Target, pyridoxamine 5'-phosphate oxidase from Chloroflexota: MPRLERPHFDPSYGITGEPEGASWPATEAKLAASRNYWVATTRRDGAPHAKPVWGLWRDGALWFGCAANSVTGRNLARDPRIAVHLESGDDTVILEGRVQVIAPTPELVLAYNRKYAQPDDQEAEGAAWYRFAPSVALTWLESDFLKTAARWVFN

Starting binder, a nanobody (VHH): QVQLQESGGGLVQAGGSLRLSCAASGNMRGFSPMGWYRQAPGKEREFVAGISRKGKIKYADSVKGRFTISRDNAKNTVYLQMNSLKPEDTAVYYCAVRLLSEDGPSPFKYYWGQGTQVTVSS

Predicted starting complex, target first:
Amino acid sequence: MPRLERPHFDPSYGITGEPEGASWPATEAKLAASRNYWVATTRRDGAPHAKPVWGLWRDGALWFGCAANSVTGRNLARDPRIAVHLESGDDTVILEGRVQVIAPTPELVLAYNRKYAQPDDQEAEGAAWYRFAPSVALTWLESDFLKTAARWVFN
Amino acid sequence: QVQLQESGGGLVQAGGSLRLSCAASGNMRGFSPMGWYRQAPGKEREFVAGISRKGKIKYADSVKGRFTISRDNAKNTVYLQMNSLKPEDTAVYYCAVRLLSEDGPSPFKYYWGQGTQVTVSS
Repeated sequence: MPRLERPHFDPSYGITGEPEGASWPATEAKLAASRNYWVATTRRDGAPHAKPVWGLWRDGALWFGCAANSVTGRNLARDPRIAVHLESGDDTVILEGRVQVIAPTPELVLAYNRKYAQPDDQEAEGAAWYRFAPSVALTWLESDFLKTAARWVFN
Repeated sequence: QVQLQESGGGLVQAGGSLRLSCAASGNMRGFSPMGWYRQAPGKEREFVAGISRKGKIKYADSVKGRFTISRDNAKNTVYLQMNSLKPEDTAVYYCAVRLLSEDGPSPFKYYWGQGTQVTVSS
């Protein structure tokens, strides 16, 4: 379980206490139910790159892959820093941290393929696979931002 | 785009043999993994045999020792030699090619043929 904090607000707002309605298990349910995960990576010259990926949220991490020779694959090979966010700006989930390059287990590949109705094909040639366990997450409801905004800190 | 043309299906008696062919055409960048899947009535499509870009071959347990996959790189064609056929092998057989997907949300994209019927009578 990550540690719950307030975002860094200007002290003049007078906001105290923990965010209302903030729940990491509820956030994990949103992550697990999502089809697309928007990933932001850094190009060689520092420019941002973003694209949606398919992924599997499991065991506190997002598991996803891409072609190793794709822009995302080349960016992450150079700089593993990543930001990931879900679809909504009104019910927002943002994850930040670093990826780890991994060789997925057969069970993980099966679960991924089932989620996206893909053939049960275990061949991985040309793909790079990543485990992304965030170091920080940001969540809020736009309609009640000051009360619901939360910063989640992981070890 | 990739187009796949299967051929070689038909009706055969149990214990007999058939040879399926699948020719791939279109924009294939280098050799791509090719394989065979099958779907019997009322069942999900299942893997039968595949050959990777580097030539590594895999078979489903149900067909090992009876089926042989091979390819002709010059023709972008893959073959499935099916021996000792059983009624349980009755299905529509699909050829598939898997390409790396540089622009999509996943590492791979699959292309499928229209299928060829194999019927094994008892």

The site has two parts. One is a largely nonpolar strand surface around the target's Val53, Gly65, Cys66, Ala67, Ala127 and Trp129, with Trp54 alongside. The other is the target's acidic loop from Gln118 to Gly126. The binder's CDR3 spans both, while its framework residues Tyr37 and Trp112 rest against target Pro119. Numbering is sequential along each chain rather than by an antibody scheme.

Every structure here is predicted, and each binding verdict is computed from it rather than measured. Each candidate is made from, and compared with, the best design so far, which I call the working design.

Candidate 1, p.Leu100Trp + p.Ser106Tyr, is far less likely to bind, by the model. In the starting CDR3, Leu100 lies against target Ala67 and Gly126, and Ser106 against target Trp54. The variant cannot be placed reliably. Two large aromatics may crowd these spots, but neither swap can be blamed individually.

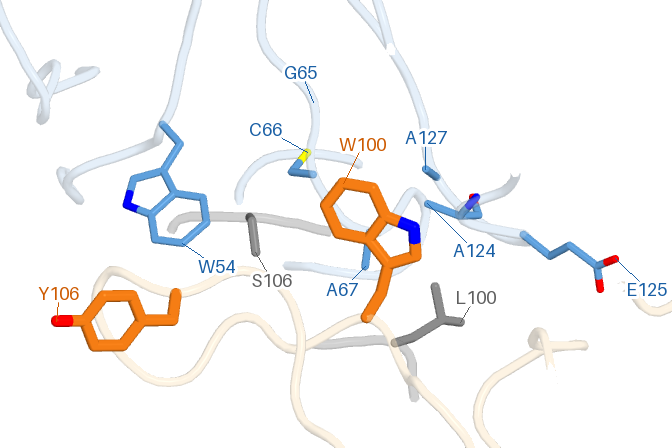
The p.Leu100Trp + p.Ser106Tyr swaps, with old side chains gray, new ones orange, and target residues including Trp54, Ala67 and Ala127 blue. Dashes in these pictures mark polar contacts in a single prediction; the text goes by what most predictions agree on, which may be fewer bonds.

With candidate 2, p.Ser52Thr, predicted affinity falls. Ser52 in CDR2 grazes target Glu123 and Glu125, whereas threonine keeps no steady contact. The binder's Arg98, Phe108 and Tyr110 gain contacts, while its Pro107 loses target Ala127. This mixed picture does not clearly explain the drop.

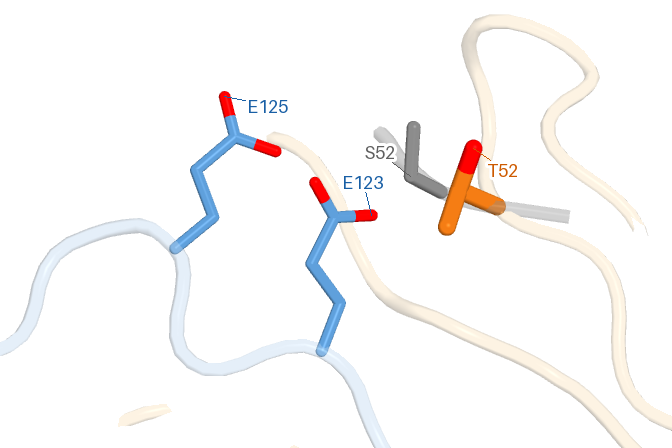
The p.Ser52Thr swap beside target Glu123 and Glu125.

Candidate 3, p.Pro105Leu, is predicted to destabilize the complex severely. Pro105 in CDR3 sits against target Val53 and Trp54 and forms a backbone-to-backbone hydrogen bond with Trp54. Leucine yields no dependable pose, perhaps because proline's ring holds the loop in the shape that bond requires.

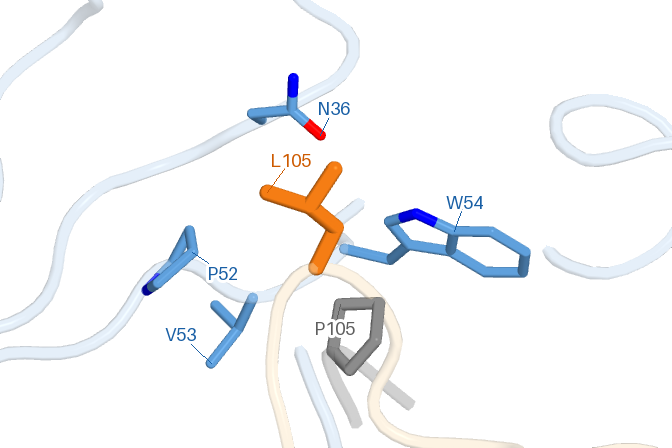
The p.Pro105Leu swap with target Asn36, Pro52, Val53 and Trp54.

Candidate 4 carries p.Arg98Phe, and predicted affinity falls sharply. Arg98 in CDR3 forms a salt bridge with target Asp121 and a hydrogen bond to the backbone of target Glu123. Phenylalanine can supply neither, which probably explains why the model finds no convincing arrangement.

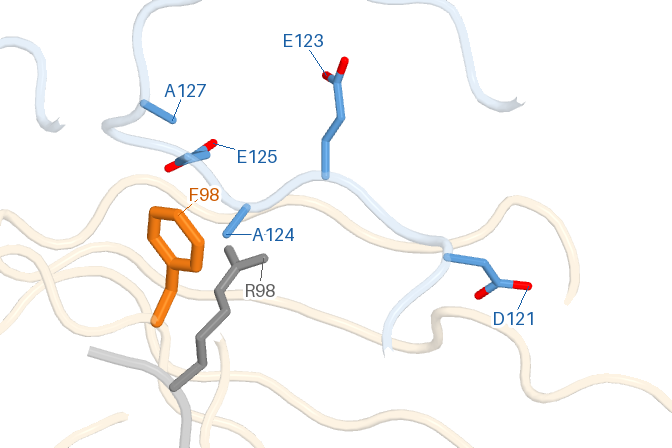
The p.Arg98Phe swap near target Asp121, Glu123 and Glu125.

Candidate 5, p.Lys56Arg, leaves predicted affinity about the same. Lys56 in CDR2 has no consistent partner, and arginine only brushes target Glu123, while binder Leu100 loses touch with target Ala67. Exchanging positive residues at this edge seems to matter little, and lysine stays.

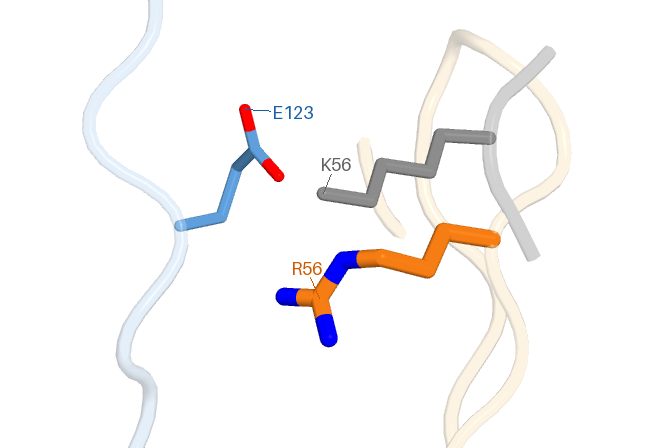
The p.Lys56Arg swap and target Glu123.

Candidate 6, p.Gly50Leu, is about as likely to bind as the working design, by the model. Glycine at this CDR2 position makes no steady contact, whereas leucine reaches target Glu123. The added contact brings no clear benefit here, so the swap is not adopted.

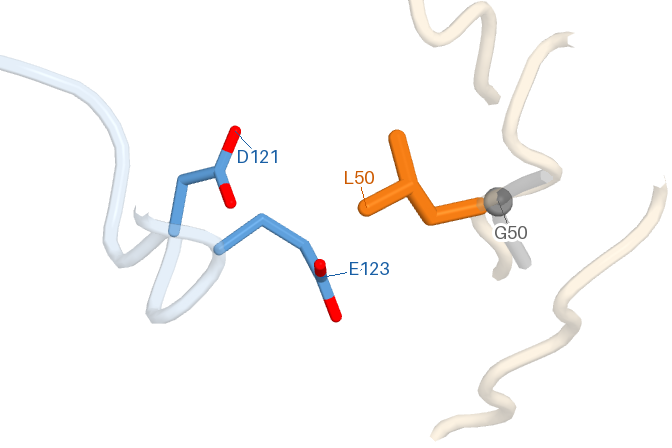
The p.Gly50Leu swap with target Asp121 and Glu123.

Candidate 7 combines p.Asp103Ala + p.Pro105Leu and is predicted to destabilize the complex greatly. Binder Asp103 only skims target Lys51, while binder Pro105 holds target Val53 and Trp54. No reliable pose emerges. Since p.Pro105Leu does similar damage alone, this says little about Asp103.

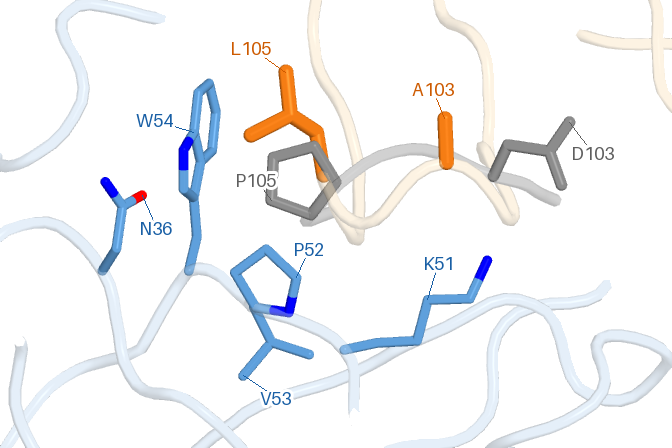
The p.Asp103Ala + p.Pro105Leu swaps near target Lys51, Val53 and Trp54.

For candidate 8, p.Glu102Ile, predicted affinity hardly moves. Glu102 in CDR3 touches and hydrogen-bonds to target Asn69, while isoleucine leans on target Ser70 instead. That hydrogen bond appears replaceable, though the working design keeps glutamate.

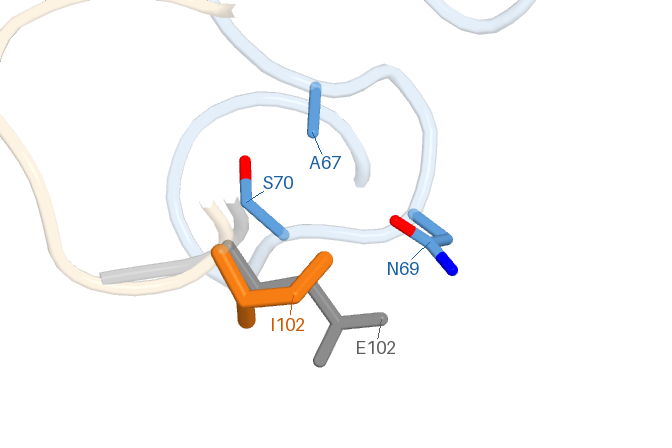
The p.Glu102Ile swap beside target Ala67, Asn69 and Ser70.

Candidate 9, p.Tyr110Ser, is less likely to bind, by the model. Tyr110 in CDR3 lies against target Pro119 and Asp121 and hydrogen-bonds to Asp121. Serine retains the Pro119 contact but bonds to target Gln118 instead, and binder Arg98 loses its salt bridge and its hold on target Glu123. New contacts, including a salt bridge from binder Lys54 to target Glu125, apparently cannot compensate.

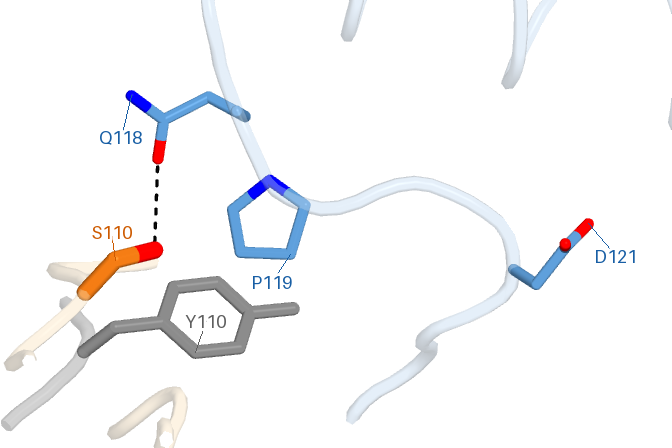
The p.Tyr110Ser swap with target Gln118, Pro119 and Asp121.

Candidate 10 introduces p.Ser106Arg, and predicted affinity falls steeply. The binder's small serine fits against target Trp54, but arginine leaves the model without a trustworthy pose. Limited room would explain both this result and candidate 1, which includes tyrosine here.

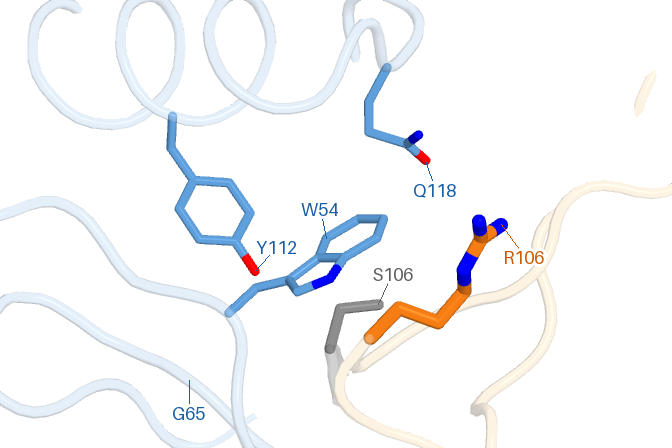
The p.Ser106Arg swap among target Trp54, Gly65, Tyr112 and Gln118.

Candidate 11, p.Phe108His, is predicted to destabilize the complex badly. Phe108 in CDR3 covers target Ala124 and Ala127, and the histidine variant cannot be positioned with confidence. A smaller, more polar ring is presumably a poor partner for these alanine methyl groups.

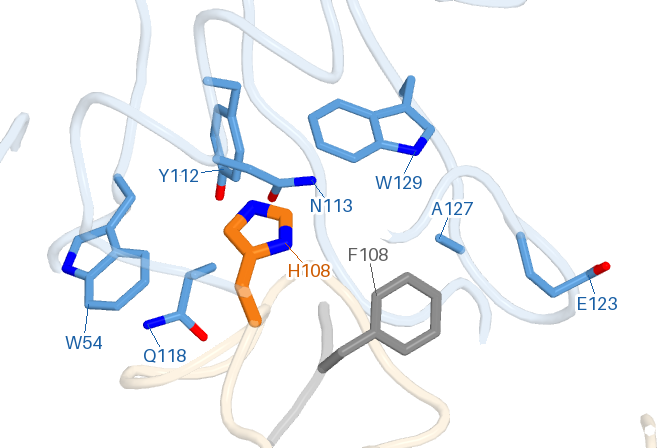
The p.Phe108His variant laid onto the earlier design's pose, with target residues including Trp54, Ala127 and Trp129.

With candidate 12, p.Lys54Ser + p.Pro107Ile, predicted affinity rises. Pro107 in CDR3 contacts target Gly65, Cys66, Ala127 and Trp129, and isoleucine keeps all of these while reaching target Tyr112. In CDR2, Lys54 grazes target Glu125, whereas serine has no steady partner in this candidate. Binder Pro105 also gains target Pro52, and binder Glu102 loses its hydrogen bond to target Asn69. Fuller packing of the nonpolar patch is a plausible cause, but neither swap is tested alone. Both enter the working design.

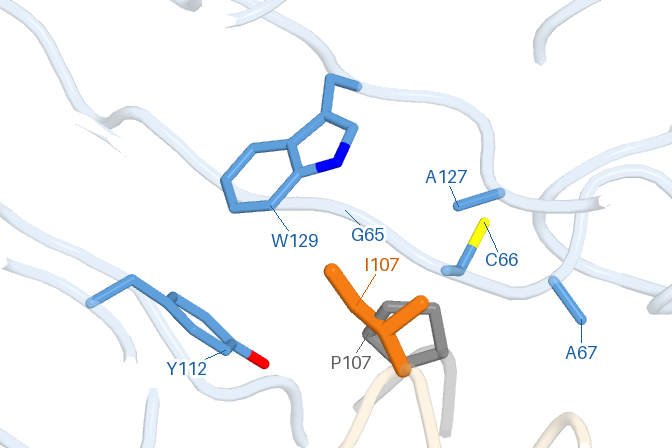
The p.Pro107Ile swap among target Gly65, Cys66, Tyr112, Ala127 and Trp129.

Candidate 13 repeats p.Gly50Leu, which is now predicted to stabilize the complex and is carried forward. Leucine again adds the contact with target Glu123 that glycine lacks. This time the binder's framework also engages target Asp121, through a hydrogen bond from Tyr37 and packing from Phe47. Binder Arg98 stops packing against that aspartate but keeps its salt bridge. The framework contacts may explain the contrast with candidate 6, and a neutral swap can be worth retesting once the background changes.

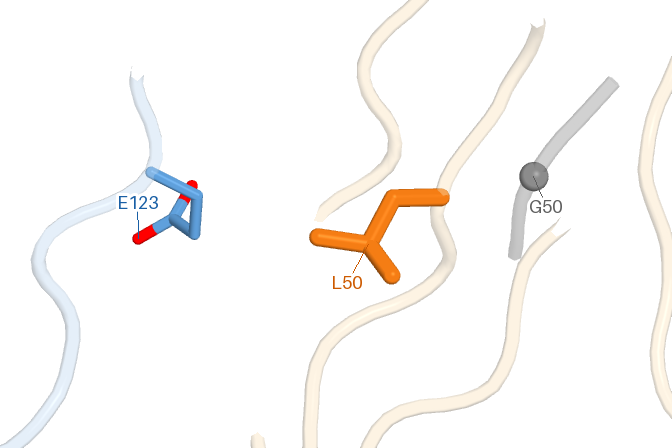
The p.Gly50Leu swap next to target Glu123.

Candidate 14, p.Arg98Lys, is more likely to bind, by the model, and becomes the working design. Lysine preserves arginine's salt bridge to target Asp121, its hydrogen bond to the backbone of target Glu123, and its packing on that residue. The smaller charged group may fit more comfortably, but the contacts do not explain the gain.

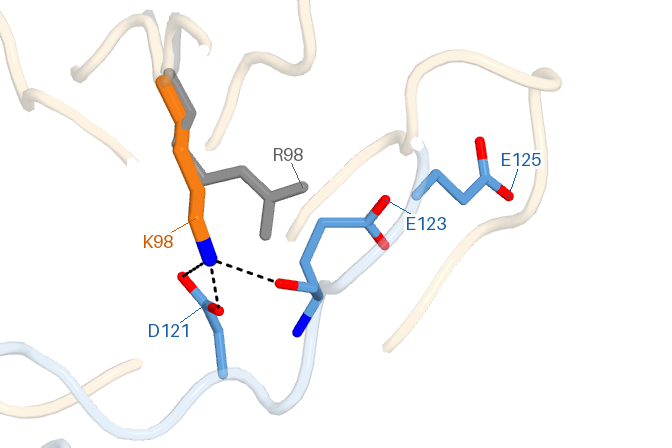
The p.Arg98Lys swap with target Asp121, Glu123 and Glu125.

In candidate 15, p.Lys98Pro, predicted affinity falls a long way. Proline cannot reproduce lysine's bonds to target Asp121 and Glu123, and no credible pose remains. It may also distort the backbone, but the similar result with phenylalanine suggests that this binder position needs a positive hydrogen-bond donor.

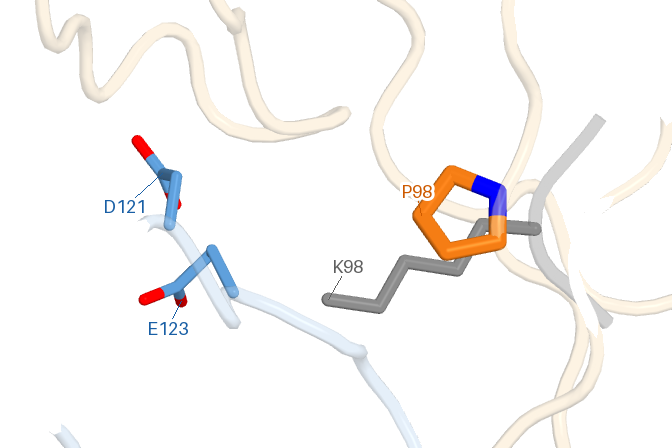
The p.Lys98Pro swap beside target Asp121 and Glu123.

Candidate 16, p.Ser52Thr + p.Ser101Asp, is predicted to destabilize the complex strongly. Binder Ser52 by now hydrogen-bonds to target Glu125, and threonine keeps that bond while pressing against target Glu123 and Glu125. In CDR3, Ser101 skims target Ala67, and aspartate adds only faint contacts with target Lys51 and Ser70. The pose shifts: the binder's Lys56, Leu100 and Glu102 gain contacts, but its Phe47 leaves target Asp121, its Ser54 loses a backbone hydrogen bond to target Glu125, and its Pro105 leaves target Pro52. Threonine is suspect given candidate 2, although the extra negative charge could also contribute.

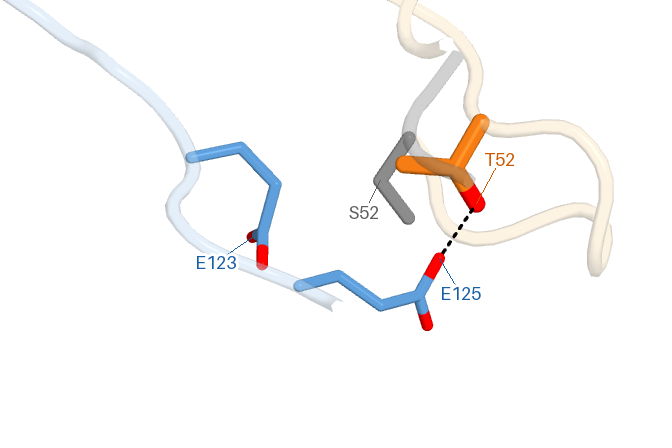
The p.Ser52Thr swap near target Glu123 and Glu125, with the old binder laid onto the new pose.

Candidate 17, p.Phe108Ile, is much less likely to bind, by the model. Isoleucine keeps phenylalanine's contact with target Ala124 but misses Ala127. Binder Ile107 also loses that alanine, and the binder's Phe47 and Lys58 lose their links to target Asp121 and Gln122, respectively. Taken with histidine, this suggests that the position needs a large, flat, nonpolar side chain.

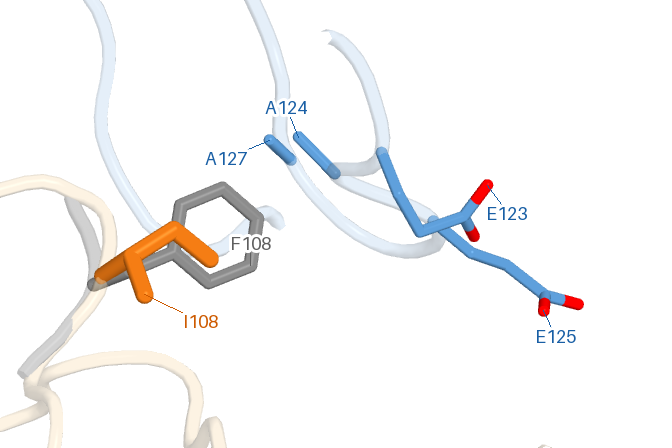
The p.Phe108Ile swap with target Glu123, Ala124, Glu125 and Ala127.

Candidate 18 makes p.Tyr110Val, and predicted affinity falls heavily. Valine still touches target Pro119 but cannot make tyrosine's hydrogen bond to target Asp121. The binder's Lys58 and Lys98 lose their bonds to the target backbone at Gln122 and Glu123, although binder Pro33 gains a contact with Glu123. As the serine result also suggests, tyrosine's reach and hydroxyl seem to support the surrounding polar network.

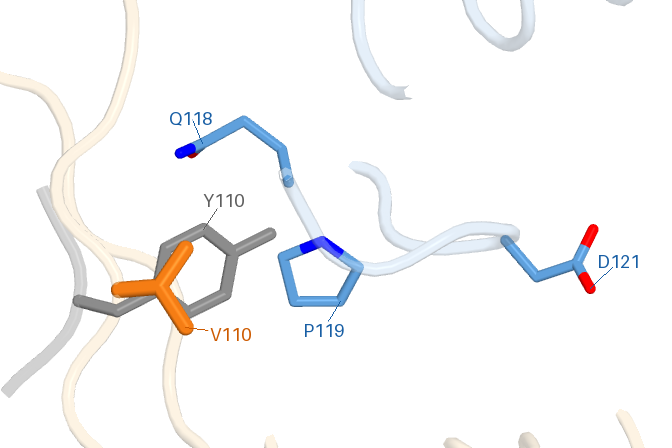
The p.Tyr110Val swap near target Gln118, Pro119 and Asp121.

The best design overall is candidate 14, carrying p.Gly50Leu + p.Lys54Ser + p.Arg98Lys + p.Pro107Ile. By the model, it is far more likely to bind than the starting nanobody, and its interface is predicted with confidence.

Its sequence: QVQLQESGGGLVQAGGSLRLSCAASGNMRGFSPMGWYRQAPGKEREFVALISRSGKIKYADSVKGRFTISRDNAKNTVYLQMNSLKPEDTAVYYCAVKLLSEDGPSIFKYYWGQGTQVTVSS

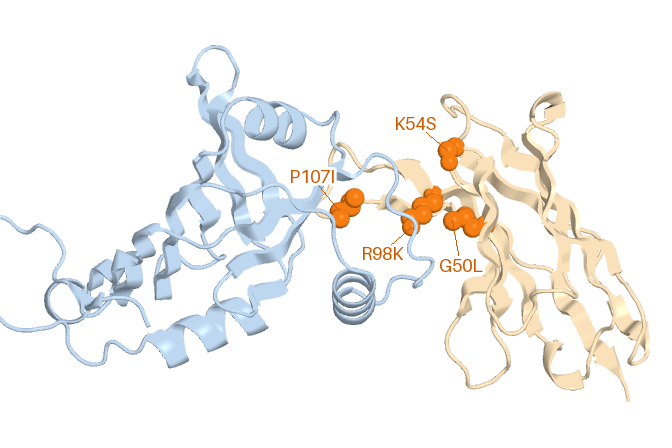
The whole final complex, with the target pale blue, the binder pale orange, and the side chains that differ from the start as orange spheres.

At the target's acidic loop, the predictions favor a positive side chain at binder position 98, with lysine ahead of arginine, and tyrosine at 110, both bonding to target Asp121. The binder's Tyr37, Phe47, Leu50 and Trp112 pack around this loop. In the final model, binder Ser52 and Ser54 hydrogen-bond to target Glu125, and binder Lys58 pairs with target Glu123.

On the strand surface, the predictions favor a CDR3 with proline at 105, a small residue such as serine at 106, and phenylalanine at 108. Isoleucine suits the nonpolar patch at binder position 107, though its evidence is shared with Ser54, and binder Leu100 covers target Ala67 and Gly126. Binder positions 56 and 102 tolerate the swaps tried.

The predictions argue against removing the binder's charge at 98, replacing its proline at 105, adding bulk at 106, or shrinking its aromatics at 108 and 110. Threonine at 52 is also disfavored, while tryptophan at 100 and aspartate at 101 appear only in unfavorable pairs and cannot be judged alone.